Q: The target is the heat shock protein HspQ from Alphaproteobacteria: MKIAKFQIGQVVRHRVYSFRGVIFDVDPEFANSDEWYDAIPEDVRPRKDQPFYHLFAENEDTEYVAYVSEQNLLEDKSGEPVRHPQVRQLFKGMKEGIYQPEDDLVN

The starting binder is a nanobody, numbered sequentially along its chain: EVQLVESGGGLVQPGGSLRLSCAASGFIFNIALMAWYRQAPGKGRELVAGITKRGRTMYADSVKGRFTISRDNAKNTLYLQMNSLRPEDTAVYYCAAFEGTPPHRFTSVDYWGQGTLVTVSS

Predicted complex (target, then binder):
């Protein structure tokens, strides 16, 4: 079992690309297809044997859902809200920089 | 090829119930954020309900307590149980899947069905 560095509701940013997001789910290891994985350029292709995070993500231009390896994420301590429309529908609000889940989270 | 195929729409009286289904193929269903959207005539497409891979749900305020979203990962199928239907629920209902983009892209990779019509009328 891989121990995740980040938690659901935490705001993170990508270490290489200019985007940030709110974690809404986590996989202990890579869980998408080989086809998806092989489409990542080799110079930024992460190891599969680490946690991967589902993000409601944003950059300057748009909002989207992203899937990002742990090795490429950093904590975002800005305190700035994430403007993705679905953040407000899954989370109640932000407390001390961490989005609070809407209801009881069942693992 | 990704396919999302909705079914279960139809004509129903106010106060009635319908169950919508969405059969999915061509992607890994179990990791996707799944959702139902609807579009009434002359209006934009709006979120009705969503469900994460772990089963956490989200609902538009207008449907809370009346609609229940669910998923069957073994069958690659998304459901929407609609109870206590009202005329304002009349819309085309769309199944949507959000797979998540890799970090070098900066756009959504969203999959959409063709929709199923729900008409609530006496």
């Amino acid at each position: 079992m891989k121990i995740a560095k980040f938690q659901i509701g935490q705001v993170v940013r990508h270490r290489v690309y200019s985007f940030r997001g709110v974690i809404f789910d986590v996989d202990p290891e890579f869980a998408n297809s080989d086809e998806w994985y092989d489409a990542i350029p080799e110079d930024v292709r992460p190891r599969k044997d680490q946690p991967f995070y589902h993000l409601f993500a944003e950059n300057e231009d748009t909002e989207y859902v992203a899937y990002v390896s742990e090795q490429n994420l950093l904590e975002d301590k800005s305190g700035e809200p994430v403007r993705h429309p679905q953040v407000r529908q899954l989370f109640k609000g932000m407390k001390e920089g961490i989005y609070q889940p809407e209801d009881d989270l069942v693992n | 090829e990704v396919q999302l195929v909705e079914s279960g729409g139809g004509l129903v009286q106010p106060g009635g119930s319908l169950r919508l289904s969405c059969a999915a193929s061509g992607f890994i269903f179990n990791i996707a954020l799944m959702a139902w959207y609807r579009q009434a005539p002359g209006k934009g497409r709006e979120l009705v309900a969503g469900i994460t891979k772990r089963g956490r749900t989200m609902y538009a305020d207008s449907v809370k307590g009346r609609f229940t979203i669910s998923r069957d990962n073994a069958k690659n199928t998304l459901y929407l149980q609609m109870n206590s239907l009202r005329p304002e629920d009349t819309a085309v209902y769309y199944c949507a899947a959000f797979e998540g983009t890799p970090p070098h892209r900066f756009t959504s990779v969203d999959y959409w069905g063709q929709g199923t019509l729900v008409t609530v009328s006496s």

A: All structures and binding effects here are computed predictions, not measurements.

Q: What happens when the binder takes Arg54 to Ile and Gly100 to Tyr?

A: The pair is computed to be unfavorable, so the starting design remains the parent. In CDR2, Ile54 loses arginine's salt bridge to target Asp25 and hydrogen bond to target Val26. In CDR3, Tyr100 reaches target His54, Val65 and Tyr67, but binder Thr101 loses a backbone hydrogen bond. Neither mutation can be blamed alone.

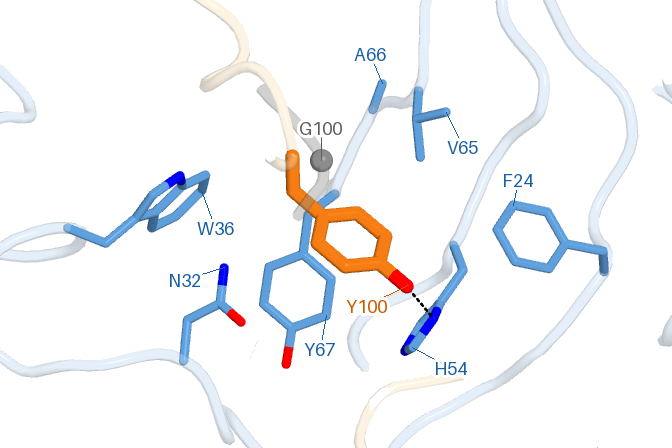
Gly100 to Tyr, old residue gray and new orange, with target residues including Trp36, His54 and Tyr67 in blue. Throughout, dashed lines are the polar contacts of just the one model drawn; some don't hold up in repeat predictions, and the text doesn't count them.

Q: What about Thr107 to Lys, in CDR3?

A: It is computed to be favorable and becomes the parent. Threonine only grazes target Tyr64, and lysine has no stable partner. Binder Lys53 gains a hydrogen bond to target His54, so the benefit may be indirect.

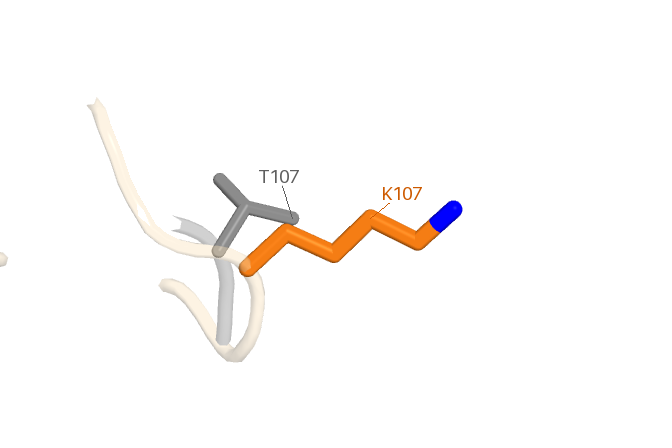
Thr107 to Lys, with no target residue near enough to draw.

Q: And Ile28 to Thr, in CDR1?

A: This is computed to be strongly unfavorable and is dropped. Isoleucine rests against target Asn32 and Ser33, while the smaller, polar threonine holds neither. Binder Ile31 and Lys53 also lose contacts, suggesting that isoleucine supports the surrounding interface.

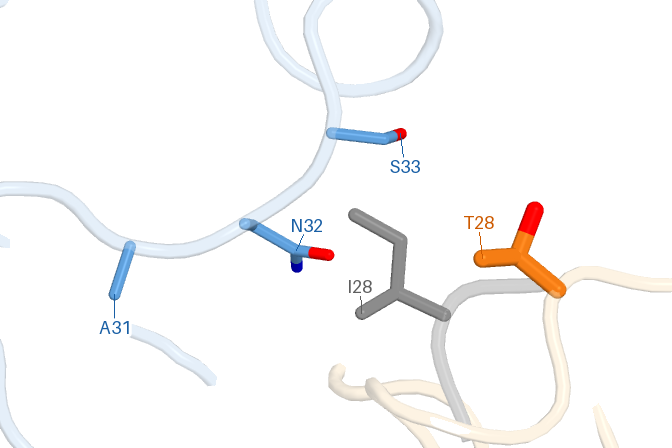
Ile28 to Thr beside target Ala31, Asn32 and Ser33.

Q: How does the neighboring Phe29 to Ser fare?

A: Computed to be favorable, it is carried forward. Phenylalanine has no lasting target contact, and serine only brushes the target's Ala31 to Ser33 loop. Removing the ring may let CDR1 resettle: binder Phe27 and Asn30 now engage that loop, while binder Ile28 and Ile31 give up contacts.

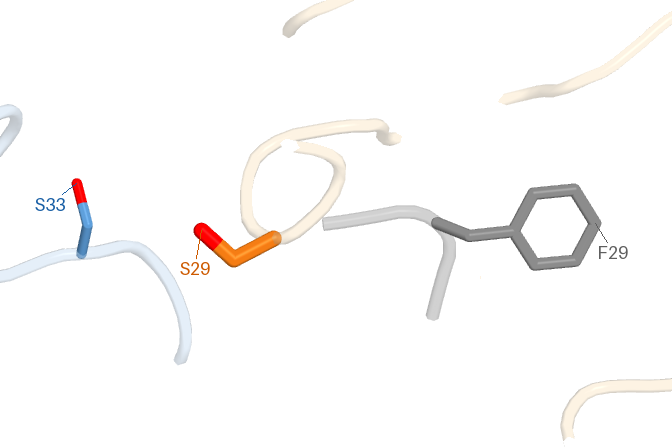
Phe29 to Ser near target Ser33, with the old binder superimposed on the new pose.

Q: What follows from Asn30 to Ser together with Thr52 to Tyr?

A: The combination is computed to be strongly unfavorable, and the parent stays. Asn30 hydrogen-bonds to target Ser33, while Thr52, in CDR2, lies against target Phe24 and hydrogen-bonds to target Asp25. The variant cannot be placed reliably on the target, so its contacts are unknown.

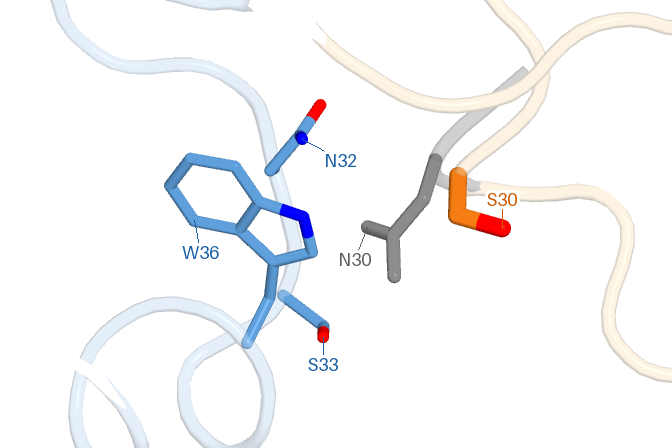
Asn30 to Ser, with the variant overlaid on the parent's pose, near target Asn32, Ser33 and Trp36.

Q: And Asn30 to Ser alone?

A: That is computed to be unfavorable, though less severely, and is not kept. The shorter serine loses both hydrogen bonds to target Ser33 and scarcely reaches target Asn32 and Trp36. The previous round's extra damage therefore probably involves Tyr52.

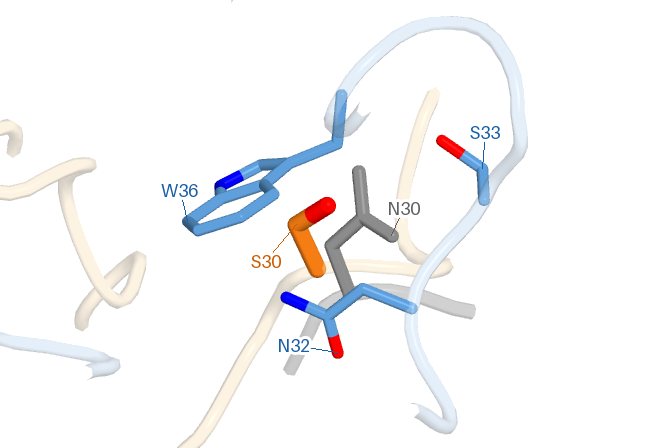
Asn30 to Ser beside target Asn32, Ser33 and Trp36.

Q: What does Arg54 to Glu do?

A: The charge reversal is computed to be unfavorable, so arginine stays. Contacts with target Asp25 survive, but the parent's salt bridge to target Asp27 gives way to two neighboring negative charges, which likely repel.

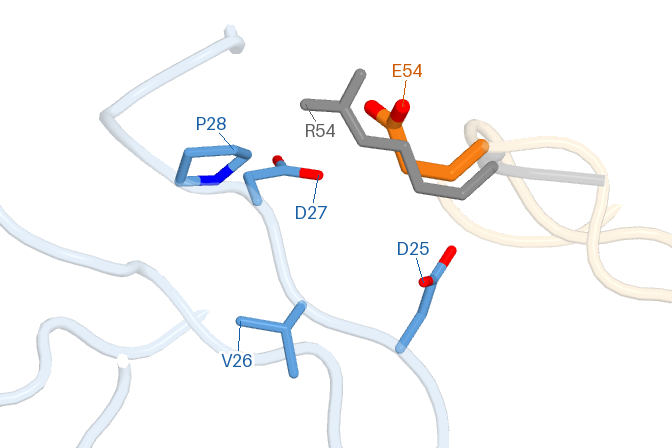
Arg54 to Glu near target Asp25 and Asp27.

Q: How about Arg56 to Phe with Gly100 to Phe?

A: Together they are computed to be about neutral, and neither is kept. In CDR2, Phe56 gives up arginine's contacts with target Ile8 and the Phe24 backbone, and only skims target Leu90. Phe100 adds packing against target Asn32, Trp36, His54, Val65 and Tyr67, while binder Ala32 and Leu33 lose aromatic partners. Gains and losses may cancel.

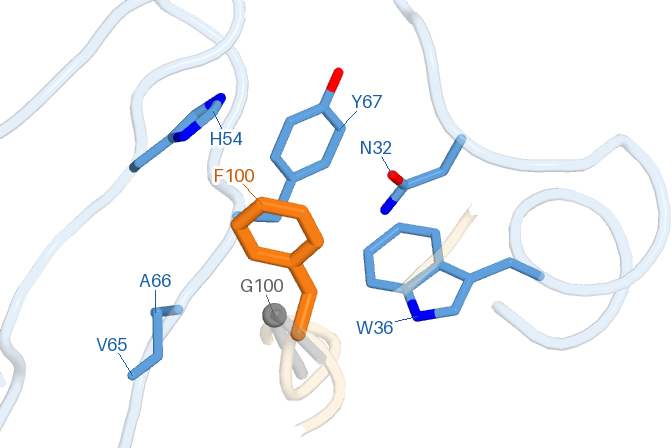
Gly100 to Phe among target Asn32, Trp36, His54, Val65 and Tyr67.

Q: And Thr57 to Ser, in CDR2?

A: It is computed to be essentially neutral, leaving the parent unchanged. Neither side chain makes a persistent target contact, so the lost methyl group probably matters little.

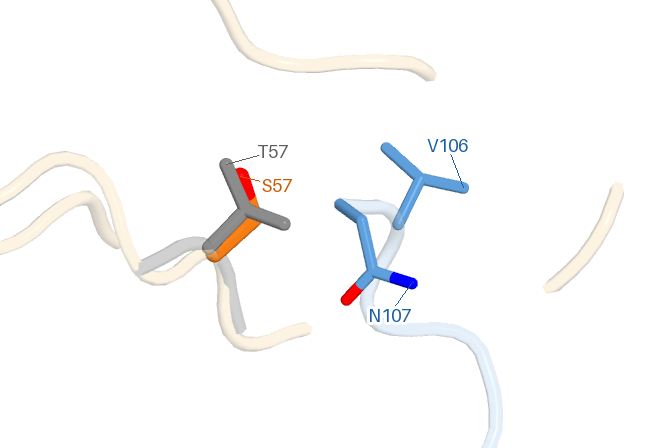
Thr57 to Ser near target Val106 and Asn107.

Q: What comes of Asn30 to Leu?

A: Leucine is computed to be strongly unfavorable and is discarded. It still lies against target Asn32 and Trp36, but its hydrocarbon side chain cannot hydrogen-bond to target Ser33, which also loses contact with binder Phe27. Similar size apparently cannot replace the amide.

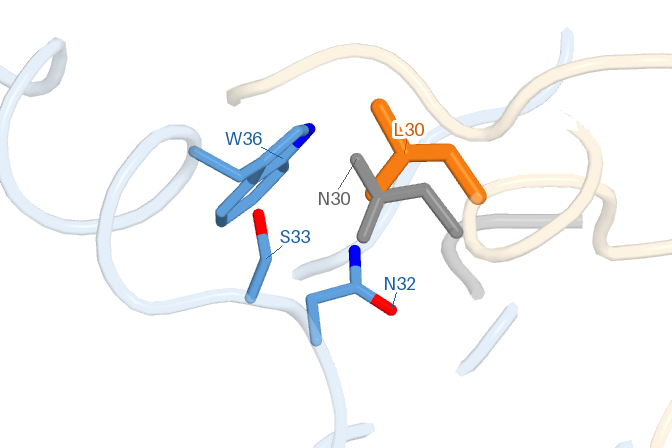
Asn30 to Leu beside target Asn32, Ser33 and Trp36.

Q: What about Gly100 to Ala?

A: This mutation is computed to be favorable and joins the parent. Alanine keeps the backbone hydrogen bond to target Trp36 and adds packing against the target strand at Val65, Ala66 and Tyr67. The methyl group plausibly fills a small gap, outweighing the hydrogen bonds that binder Thr101 loses to that strand.

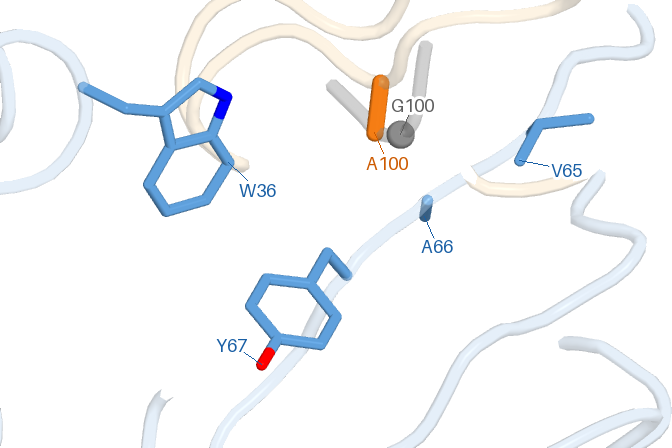
Gly100 to Ala with target Trp36, Val65, Ala66 and Tyr67.

Q: How do His104 to Asn and Phe106 to Pro fare together in CDR3?

A: They are computed to be favorable, and both carry forward. Asn104 retains histidine's packing with target Tyr17 and Pro41. Pro106 keeps target Tyr64 but lets go of target Tyr17 and Phe19, and binder Thr101 regains its backbone pairing with target Val65. Proline may steady the loop, but this round does not separate the two mutations.

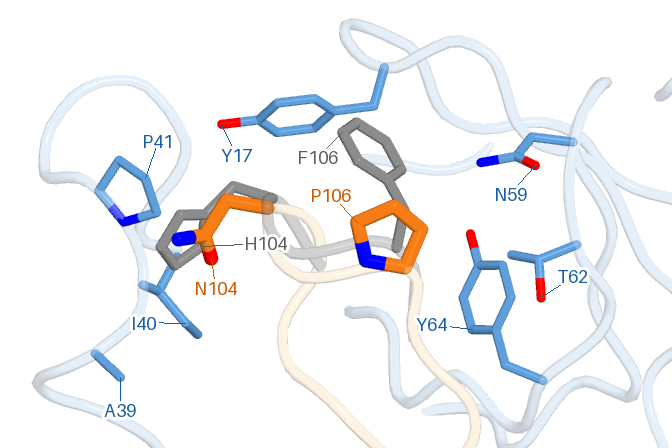
His104 to Asn and Phe106 to Pro near target Tyr17, Pro41 and Tyr64.

Q: And Asn30 to Arg?

A: Arginine is computed to be unfavorable, so the parent stands. It forms a salt bridge with target Glu35 and still touches target Trp36, but loses the hydrogen bonds to target Ser33. Binder Phe27 and Lys53 lose contacts too. The new charge pair seems insufficient compensation.

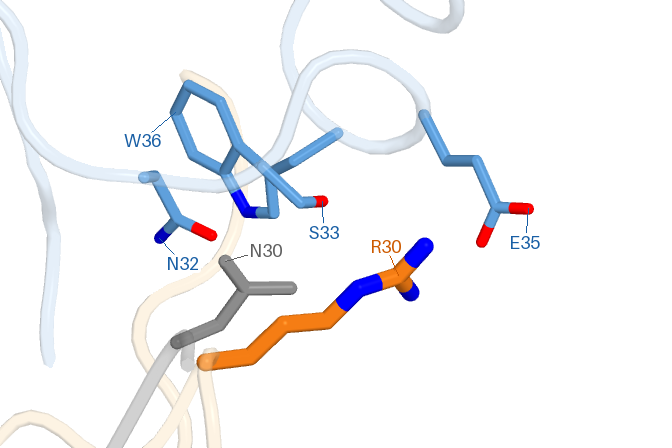
Asn30 to Arg near target Ser33, Glu35 and Trp36.

Q: What does Asn30 to Ser do in the current parent?

A: Here it is computed to be roughly neutral, and it is not adopted. Serine again loses asparagine's hydrogen bonds, but binder Ser29 now bonds to the backbone of target Ser33. That substitute may explain why the same mutation costs less than before.

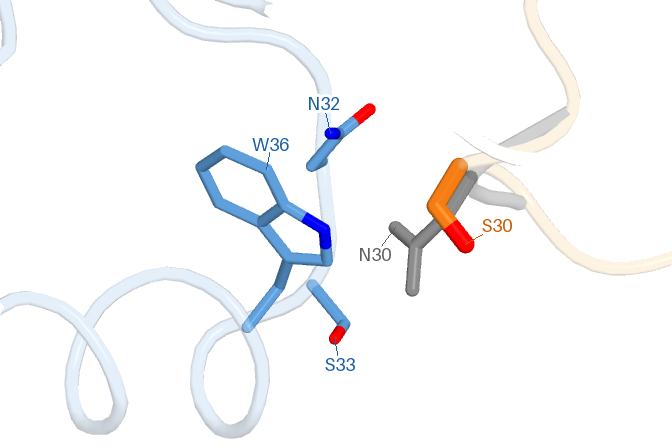
Asn30 to Ser with target Asn32, Ser33 and Trp36.

Q: What about Asn30 to Arg combined with Thr101 to Gly?

A: Computed to be strongly unfavorable, this pair is set aside. Arg30 bonds to target Ser33 and Glu35 but lacks asparagine's packing, and Gly101 loses the backbone pairing with target Val65. Since Arg30 alone costs less, glycine probably adds harm, perhaps by loosening CDR3.

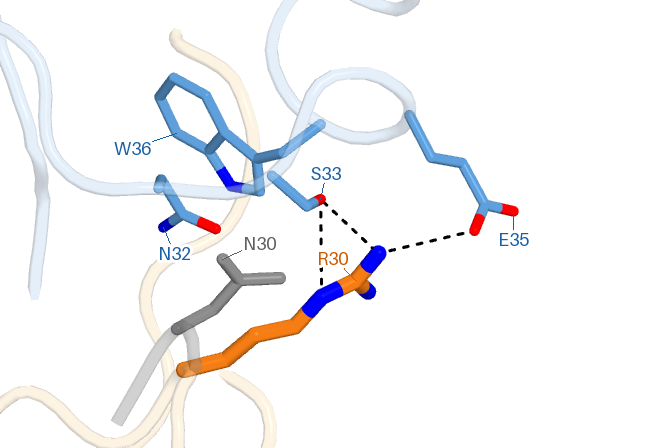
Asn30 to Arg beside target Asn32, Ser33, Glu35 and Trp36.

Q: How does Pro103 to Tyr, in CDR3, turn out?

A: It is computed to be unfavorable, and proline remains. Proline nestles among target His14, Tyr17, Phe19 and Ile40, whereas tyrosine keeps only Tyr17 and Phe19. The compact ring appears to fit this largely aromatic patch better.

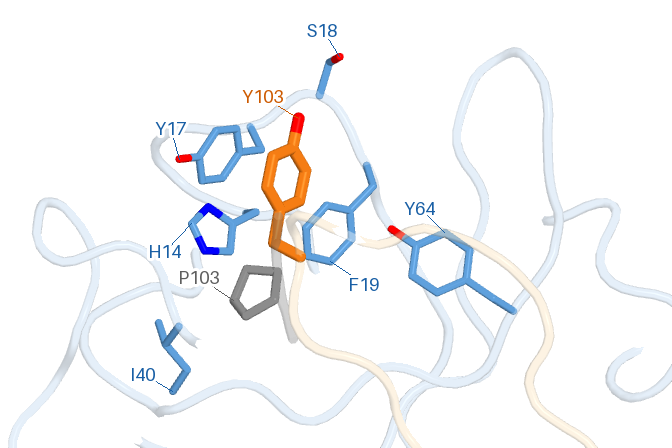
Pro103 to Tyr among target His14, Tyr17, Phe19 and Ile40.

Q: And Thr52 to Arg?

A: This round is computed to be unfavorable, with no change of parent. Arginine reaches the backbones of target Phe24 and Leu105 but loses threonine's hydrogen bond to target Asp25. Binder Lys53 and Arg54 also lose their backbone bonds to that aspartate, suggesting that bulk displaces CDR2.

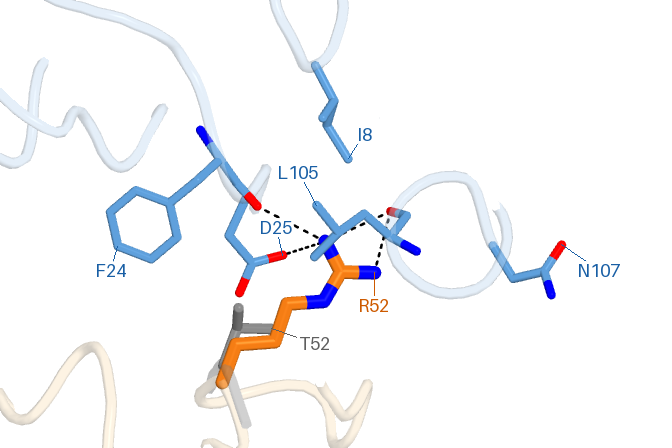
Thr52 to Arg near target Phe24, Asp25 and Leu105.

Q: What is the effect of Arg56 to Glu?

A: Glutamate is computed to be unfavorable and is left out. Arginine lies against target Ile8 and Asn107 and forms a salt bridge with target Asp25, while glutamate merely grazes target Val106. A shorter, negative side chain seems poorly matched to this acidic site.

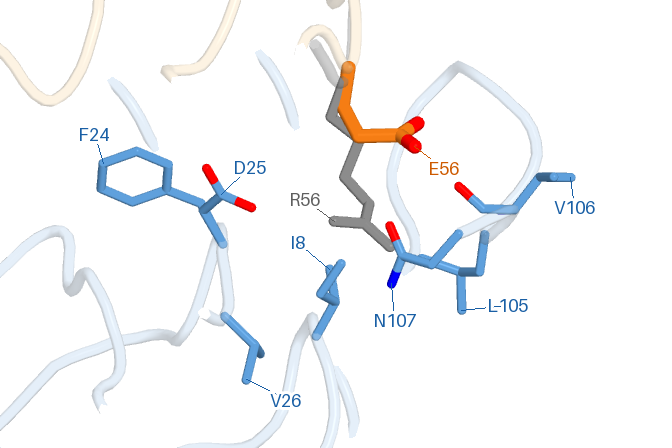
Arg56 to Glu near target Ile8, Asp25, Val106 and Asn107.

Q: And Ala100 to Phe?

A: The larger side chain is computed to be unfavorable, so alanine stays. The ring adds packing with target Asn32, Trp36 and His54, but binder Ala32, Leu33 and Lys53 lose contacts with target His54, Phe24 and Asp25, respectively. It likely gains its place at their expense.

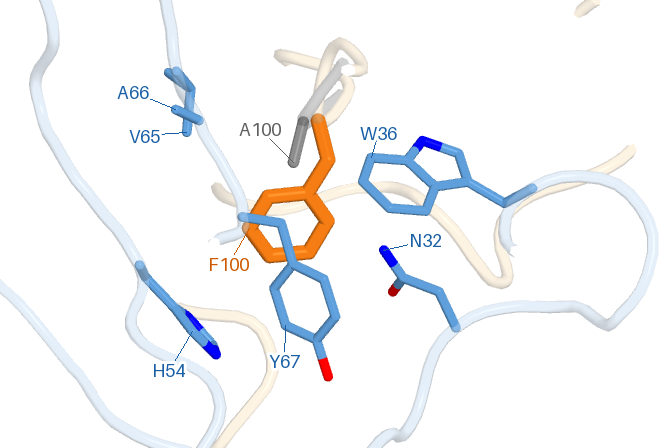
Ala100 to Phe among target Asn32, Trp36, His54, Val65 and Tyr67.

Q: Which design is best overall?

A: It carries Phe29 to Ser, Gly100 to Ala, His104 to Asn, Phe106 to Pro and Thr107 to Lys. It is computed to be far more favorable than the start, with a confidently predicted interface.

Its sequence is: EVQLVESGGGLVQPGGSLRLSCAASGFISNIALMAWYRQAPGKGRELVAGITKRGRTMYADSVKGRFTISRDNAKNTLYLQMNSLRPEDTAVYYCAAFEATPPNRPKSVDYWGQGTLVTVSS

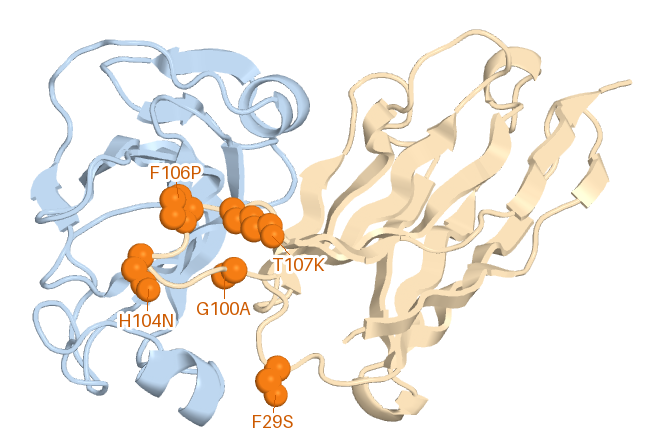
The final complex, with the target pale blue, the binder pale orange and the mutated side chains as orange spheres.

Q: What does this target want from a binder?

A: In CDR1, the predictions favor Asn30, whose amide hydrogen-bonds to target Ser33, alongside a small Ser29. Ile28 is preferred to threonine, though that comparison precedes the shift in CDR1 contacts.

In CDR2, they favor a compact hydrogen-bonding Thr52, with positive Arg54 and Arg56 facing target Asp27 and Asp25.

In CDR3, they favor a small Ala100 against target Val65 and Tyr67, Thr101 pairing with that strand's backbone, and Pro103 in the patch around target Tyr17 and Phe19. Binder Asn104 and Pro106 are supported only as a pair, and Lys107 has no direct contact to explain its benefit.

The predictions disfavor glutamate at binder positions 54 and 56, leucine or arginine at 30, bulky side chains at 52, 100 and 103, and probably glycine at 101. An added contact often seems not to repay the ones it displaces.